# Fitting a minibinder to a zinc ribbon protein

The surface our binder covers is mostly helical, with a glycine-rich loop and a few strand residues alongside. It belongs to a C4-type zinc ribbon domain-containing protein from Eisenbacteria bacterium.

Here is the target: MNDQLQALVALQDLDLLIREAKDPERATQEEELGFPLGGVDKLERTRERLAKQIDDRLLQLYERMSRRYDRVVVRVEGSVCLGCFMGLPTAATRRVSDSRRVENCENCGRILYRI

And here is our 86-residue starting binder: GQREARRFAAFREQFRRFLIILRIFIEDSDEEARRQLRSLERDFDNFFSSGRGNISAFVRFFIRRLEFFENDFVIAFKRRFRRLLQ

The predicted pose of the binder on its target:
Amino acid sequence: MNDQLQALVALQDLDLLIREAKDPERATQEEELGFPLGGVDKLERTRERLAKQIDDRLLQLYERMSRRYDRVVVRVEGSVCLGCFMGLPTAATRRVSDSRRVENCENCGRILYRI
Amino acid sequence: GQREARRFAAFREQFRRFLIILRIFIEDSDEEARRQLRSLERDFDNFFSSGRGNISAFVRFFIRRLEFFENDFVIAFKRRFRRLLQ
């Protein structure tokens, strides 16, 4: 998996953590003081730094797609997109293994990677 | 088997992504935290290259190492690793 795609998957992991950190169900007395979830600001600054390591075109695609899906960058297992669970054509499955290019699922549009 | 090897590879990649985020999270000026992270990264690489495939032993070892970095990000990430043990 190329470095750009690896950074993008990490950015998605970080975005999920930020969403969880902002979840009101995790509110405590310390949150009202901004202390235990004060890490949200630091997480968001971390996001900015990580995003700067990602090609702007790829980042823009990710951010557009994230308006539709909570998980934009998903793994392919066998011939199956783990975002929409539809099968991929054999040619598409082979292209995902080629680490030189970013491939999208023909069904849902999600960004695909293989381990 | 083959299924276990795939699970271990997926776990390794998830932990590698965690280390990427943690490296960025730690301030450049925090020399001790950066030293501890470099040590953790070396231990991660050594563990993987040693051929040890036991995810539970790996998680217990690295969760203890993560205690140095106690913060909201690490706590949230450790919670996800606990789910892998179940």

Every structure and binding effect we discuss is a model's prediction, and experiments might tell another story. Each mutant is built on the running best, and swaps are always in the binder.

## Helix 1, its adjoining loop and helix 4

We begin with glutamine in place of Glu27, in the loop, and isoleucine in place of Phe77, in helix 4. The predicted effect is negative. Neither this mutant nor the start docks convincingly, so contacts cannot tell us why.

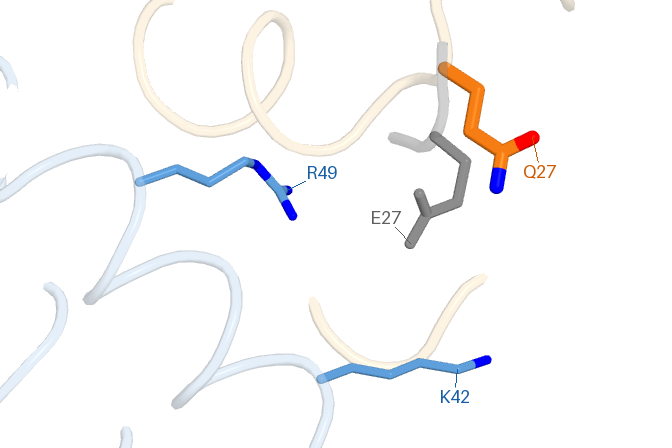
Glutamine in place of Glu27 is shown with target Lys42 and Arg49, with the old side chain gray, the new one orange and target residues blue. Here and below, any dashes link polar atoms that lie close in one sampled model; the description keeps to bonds found in a majority of the models.

Glycine in place of Phe73, in helix 4, underperforms in silico. Glycine tends to loosen helices, which may matter here, but we have no dependable pose to inspect.

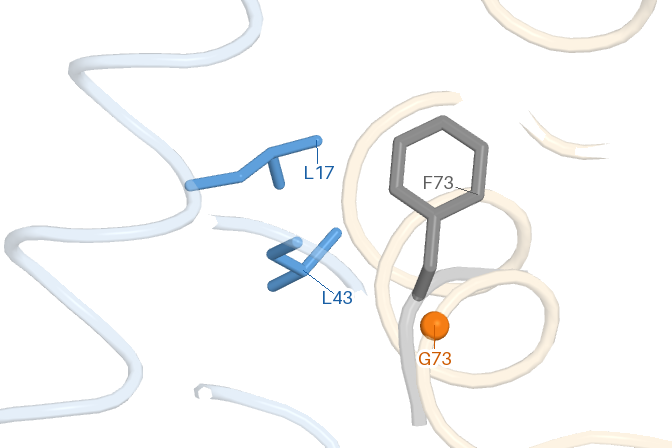
Glycine in place of Phe73, with target Leu17 and Leu43.

In helix 1, histidine in place of Arg16 and glutamine in place of Arg17 together have a negative predicted effect. The pair trims positive charge, and the binder's placement remains uncertain.

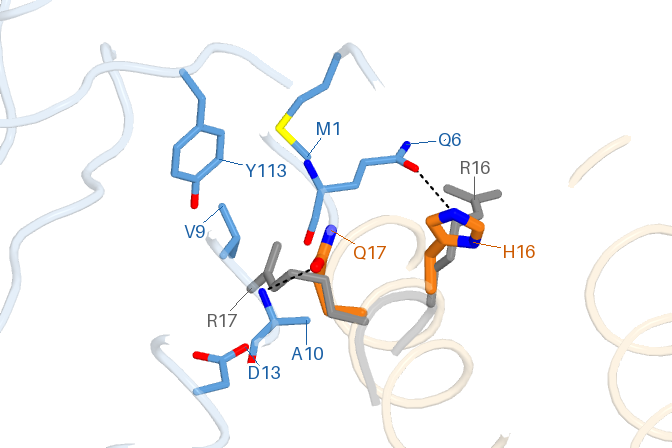
Histidine in place of Arg16 and glutamine in place of Arg17, with target residues including Gln6, Ala10 and Asp13.

Tyrosine in place of Arg17, on its own, also underperforms. With an aromatic ring here the model still cannot settle the complex, and the start remains the running best.

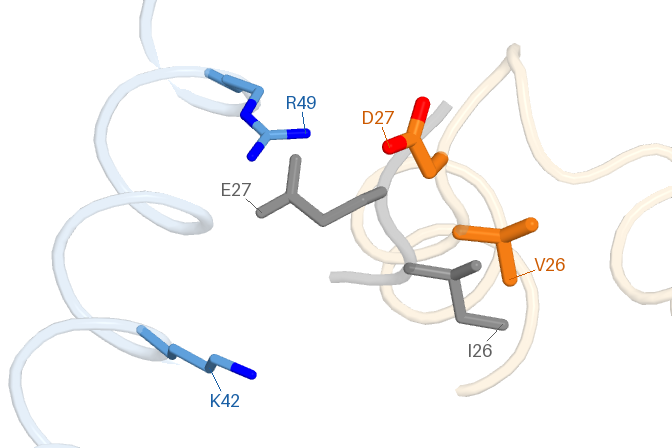
Valine in place of Ile26 and aspartate in place of Glu27, with target Lys42 and Arg49.

That pair, valine in place of Ile26 and aspartate in place of Glu27, is tried just before the tyrosine swap, and its predicted effect is negative too. Both loop side chains get shorter, with no reliable docking to explain the result.

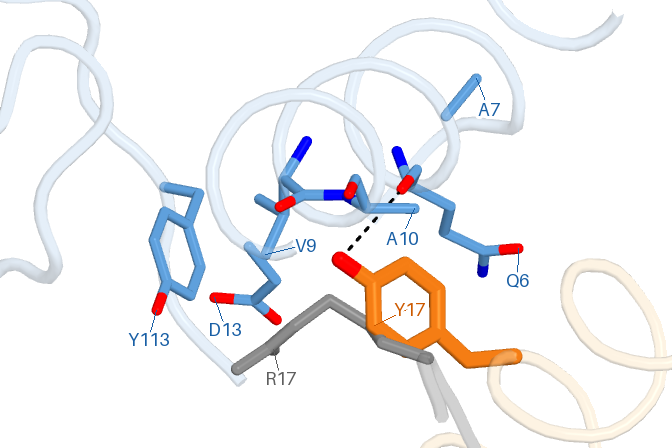
Tyrosine in place of Arg17, with target residues including Val9, Ala10 and Asp13.

With serine in place of Arg17, the predicted effect is positive, and we carry it forward. A credible pose appears, where Ser17 rests against target Ala10 and Asp13 and hydrogen-bonds to the latter. A small polar side chain probably lets the helices approach closely.

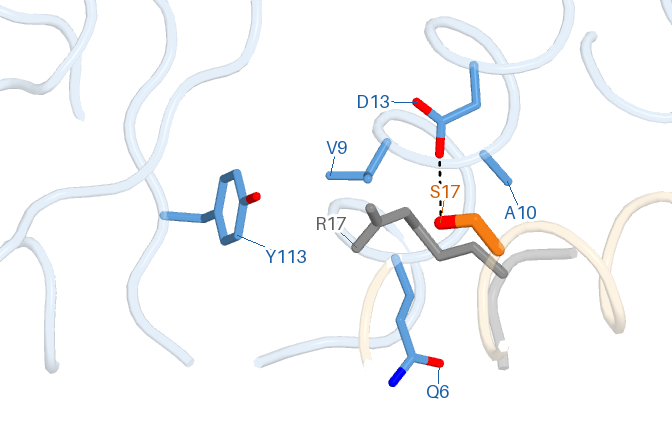
Serine in place of Arg17, with target residues including Ala10 and Asp13.

Leucine in place of Arg12, in helix 1, together with glutamine in place of Glu27, underperforms in silico. Arg12 only grazes target Ile115, and leucine finds no lasting partner. Glu27's salt bridge to target Lys42 gives way to a glancing contact with target Arg49. That loss may outweigh a new bridge from binder Glu13 to target Arg75, though neither swap is isolated.

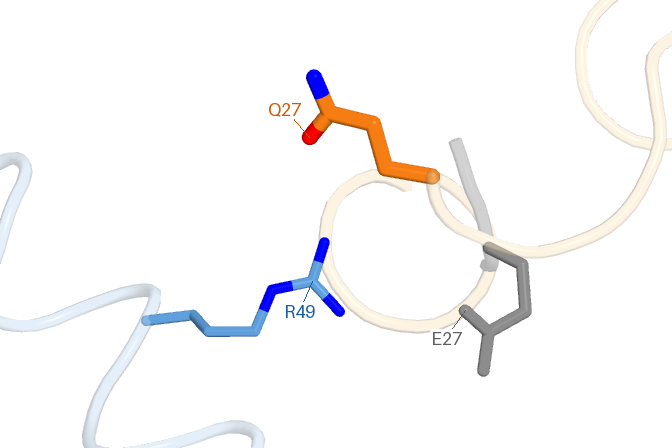
Glutamine in place of Glu27, with target Arg49 and the old binder overlaid on the new pose.

Serine in place of Ile20, in helix 1, and tryptophan in place of Arg83, in helix 4, have a strongly negative predicted effect. Beforehand, Ile20 lies against target Gln6 and Ala10, while Arg83 pairs with target Glu20 and sits near the like-charged target Arg26. Afterwards the docking is unreliable, and either swap could be responsible.

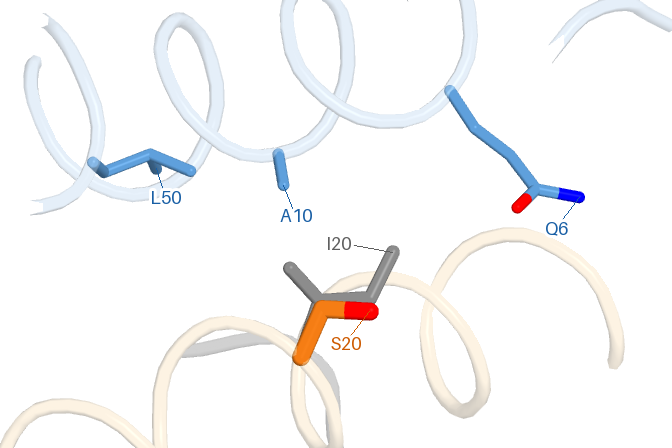
Serine in place of Ile20, overlaid on the earlier pose, with target Gln6, Ala10 and Leu50.

Valine in place of Ser17 underperforms the running best in silico. It touches target Val9 and Ala10 but cannot hydrogen-bond to target Asp13, and binder Ile20 loses contact with target Ala10. This suggests that serine's hydroxyl matters along with its size.

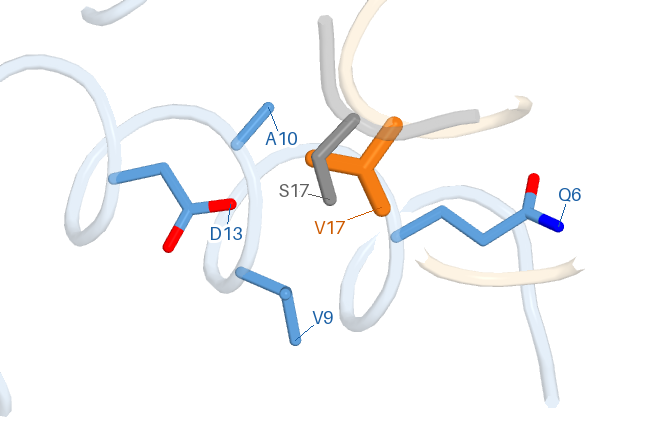
Valine in place of Ser17, with target Gln6, Val9, Ala10 and Asp13.

## Around target Arg49 and Gln53

Asparagine in place of Ile24, late in helix 1, outperforms by a wide margin in silico and joins the running best. Isoleucine leans on target Thr46, Arg49 and Leu50. Asparagine keeps the Leu50 contact and a backbone hydrogen bond to Arg49, and adds a hydrogen bond to target Gln53, so an amide seems to suit this partly polar spot. Binder Ile21 also gains packing against target Asp13, and binder Ile26 a backbone hydrogen bond to target Arg49.

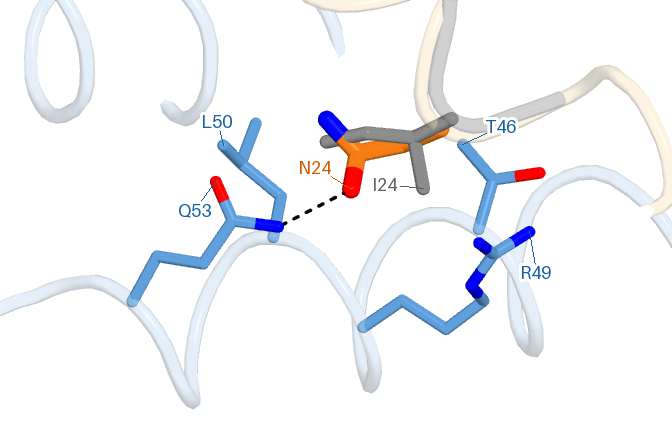
Asparagine in place of Ile24, with target Thr46, Arg49, Leu50 and Gln53.

## The target's glycine-rich loop and its surroundings

Aspartate in place of Ala57, in helix 3, with proline in place of Asp72, in helix 4, is about neutral in silico and is not kept. Position 57 has no stable target contact either way. Proline turns aspartate's faint touches on target Phe35 and Pro36 into packing, but binder Glu13 loses its hold on target Tyr113, perhaps cancelling the gain.

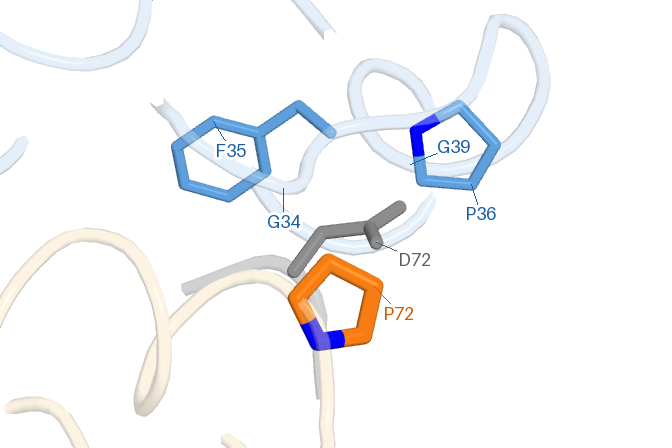
Proline in place of Asp72, with target Gly34, Phe35, Pro36 and Gly39.

For leucine in place of Ala10, in helix 1, and isoleucine in place of Ala76, in helix 4, the predicted effect is positive, and both stay. The alanines offer little contact, whereas Leu10 reaches target Arg75 and Ile115, and Ile76 nestles among target Leu17, Leu37 and Leu43. Target Lys42 also switches its salt bridge from binder Glu27 to binder Glu70. Burying more nonpolar surface plausibly helps, but we cannot divide the credit.

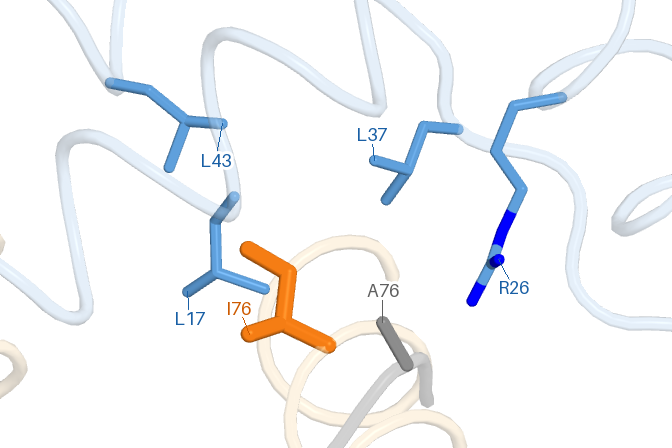
Isoleucine in place of Ala76, with target Leu17, Arg26, Leu37 and Leu43.

## The helix 1 face and the periphery

Arginine in place of Asn24 underperforms badly in silico. It still hydrogen-bonds to target Gln53 and adds a salt bridge to target Asp3, but it leaves target Arg49 and the pose shifts. Binder Arg6 loses target Glu77, and binder Leu10 and Glu13 lose target Ile115. The long side chain apparently gains local contacts at the expense of distant ones.

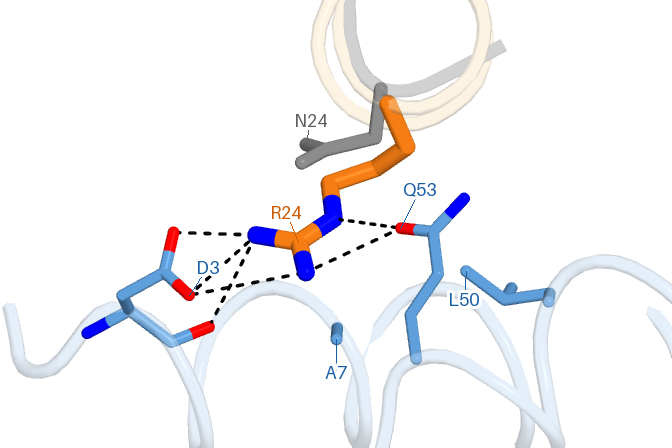
Arginine in place of Asn24, with target Asp3, Ala7, Leu50 and Gln53 and the old binder overlaid on the new pose.

With phenylalanine in place of Ile21, in helix 1, and alanine in place of Asp28, in the loop, the predicted effect is sharply negative. Ile21 normally fits against target Ala10 and Leu14, and Asp28 forms a salt bridge with target Arg49. The mutant has no trustworthy pose, possibly through crowding, the missing charge, or both.

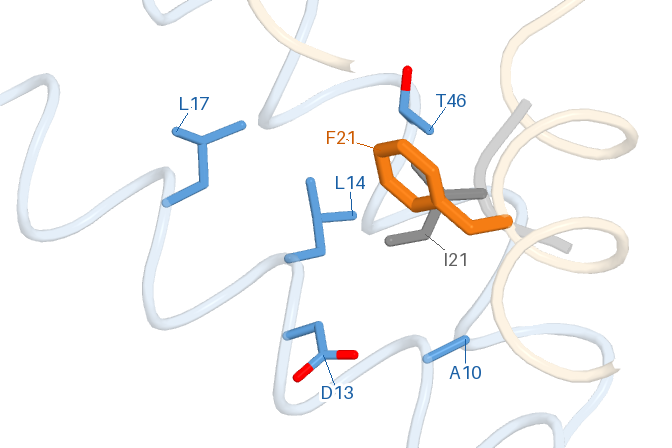
Phenylalanine in place of Ile21, with target residues including Ala10, Leu14 and Leu17.

Aspartate in place of Glu67, in helix 3, leaves the prediction essentially unchanged, so glutamate stays. Neither residue steadily engages the target, and contacts elsewhere merely reshuffle.

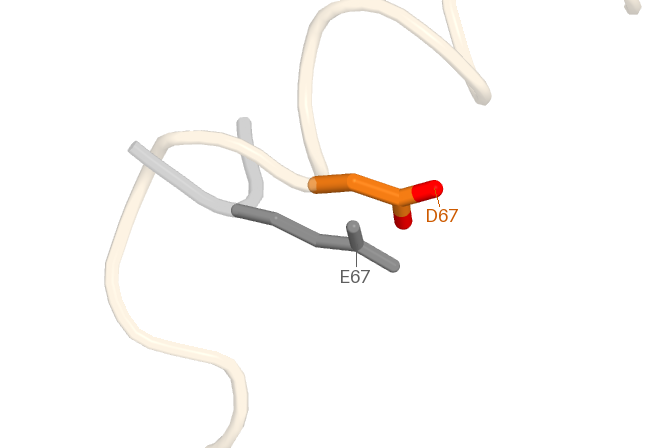
Aspartate in place of Glu67, with no target residue near enough to draw.

Aspartate in place of Asn24 has a large negative predicted effect. It preserves the hydrogen bonds to target Arg49 and Gln53, but both it and binder Ile20 lose target Leu50, while binder Ile76 and Lys78 lose target Leu37 and Phe35 respectively. A charge may be poorly tolerated beside target Leu50, even with an arginine nearby.

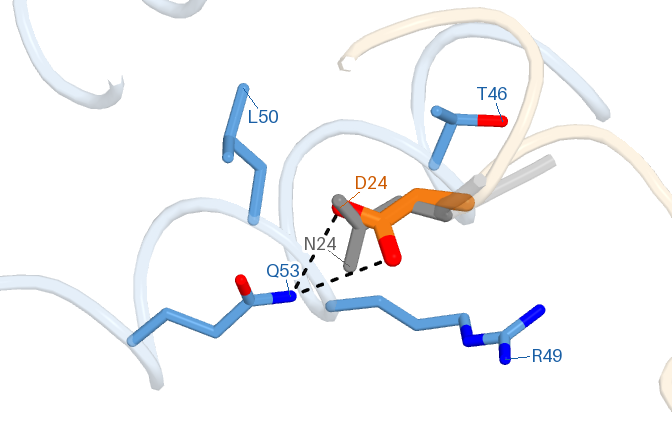
Aspartate in place of Asn24, with target Thr46, Arg49, Leu50 and Gln53.

Phenylalanine in place of Leu10 and glutamine in place of Phe25, both in helix 1, underperform heavily in silico. The new ring fails to keep leucine's contacts with target Arg75 and Ile115, and position 25 moves from target Lys42 to target Thr46. Lost packing is a likely cause, though the swaps are not tested separately.

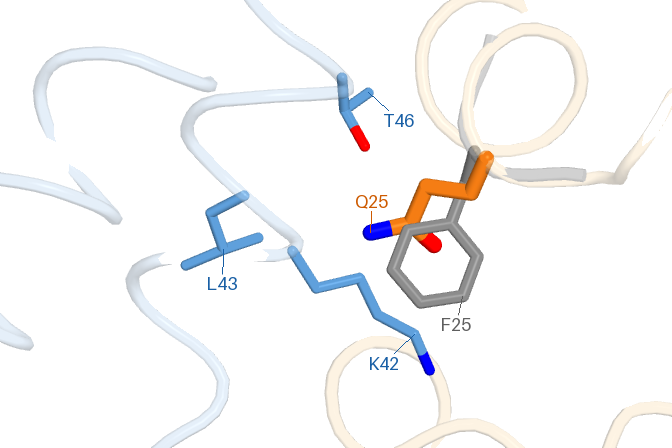
Glutamine in place of Phe25, with target Lys42, Leu43 and Thr46.

## The whole interface

The overall best carries Leu10, Ser17, Asn24 and Ile76, and far outperforms the start in silico: GQREARRFALFREQFRSFLIILRNFIEDSDEEARRQLRSLERDFDNFFSSGRGNISAFVRFFIRRLEFFENDFVIIFKRRFRRLLQ

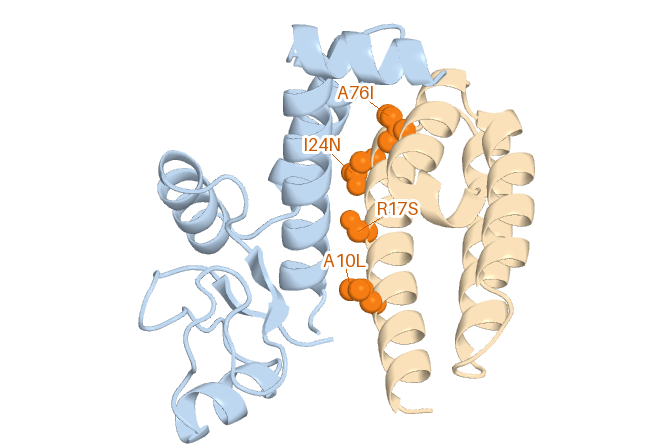
The whole complex, with the target pale blue, the binder pale orange and side chains that differ from the start as orange spheres.

So what does this target want? Along binder helix 1, the predictions favor a small hydrogen-bonding residue at 17, facing target Asp13, and a neutral amide at 24, facing target Arg49, Leu50 and Gln53. Single swaps support both choices.

They also favor aliphatic side chains at binder positions 10, 20, 21 and 76, although that evidence comes from paired swaps. In the modelled complex, binder Ile75, Ile76 and Arg79 cover the nonpolar patch around target Phe35 and Leu37. Salt bridges complete the interface, with binder Arg6, Asp28, Glu70, Arg80 and Arg82 meeting target Glu77, Arg49, Lys42, Asp13 and Glu30 respectively.

The predictions disfavor bulky or purely nonpolar residues at binder position 17, isoleucine or either charge at 24, and glycine at 73. More tentatively, they argue against aromatic rings at 10 and 21, and against removing the acidic side chains from the binder's loop.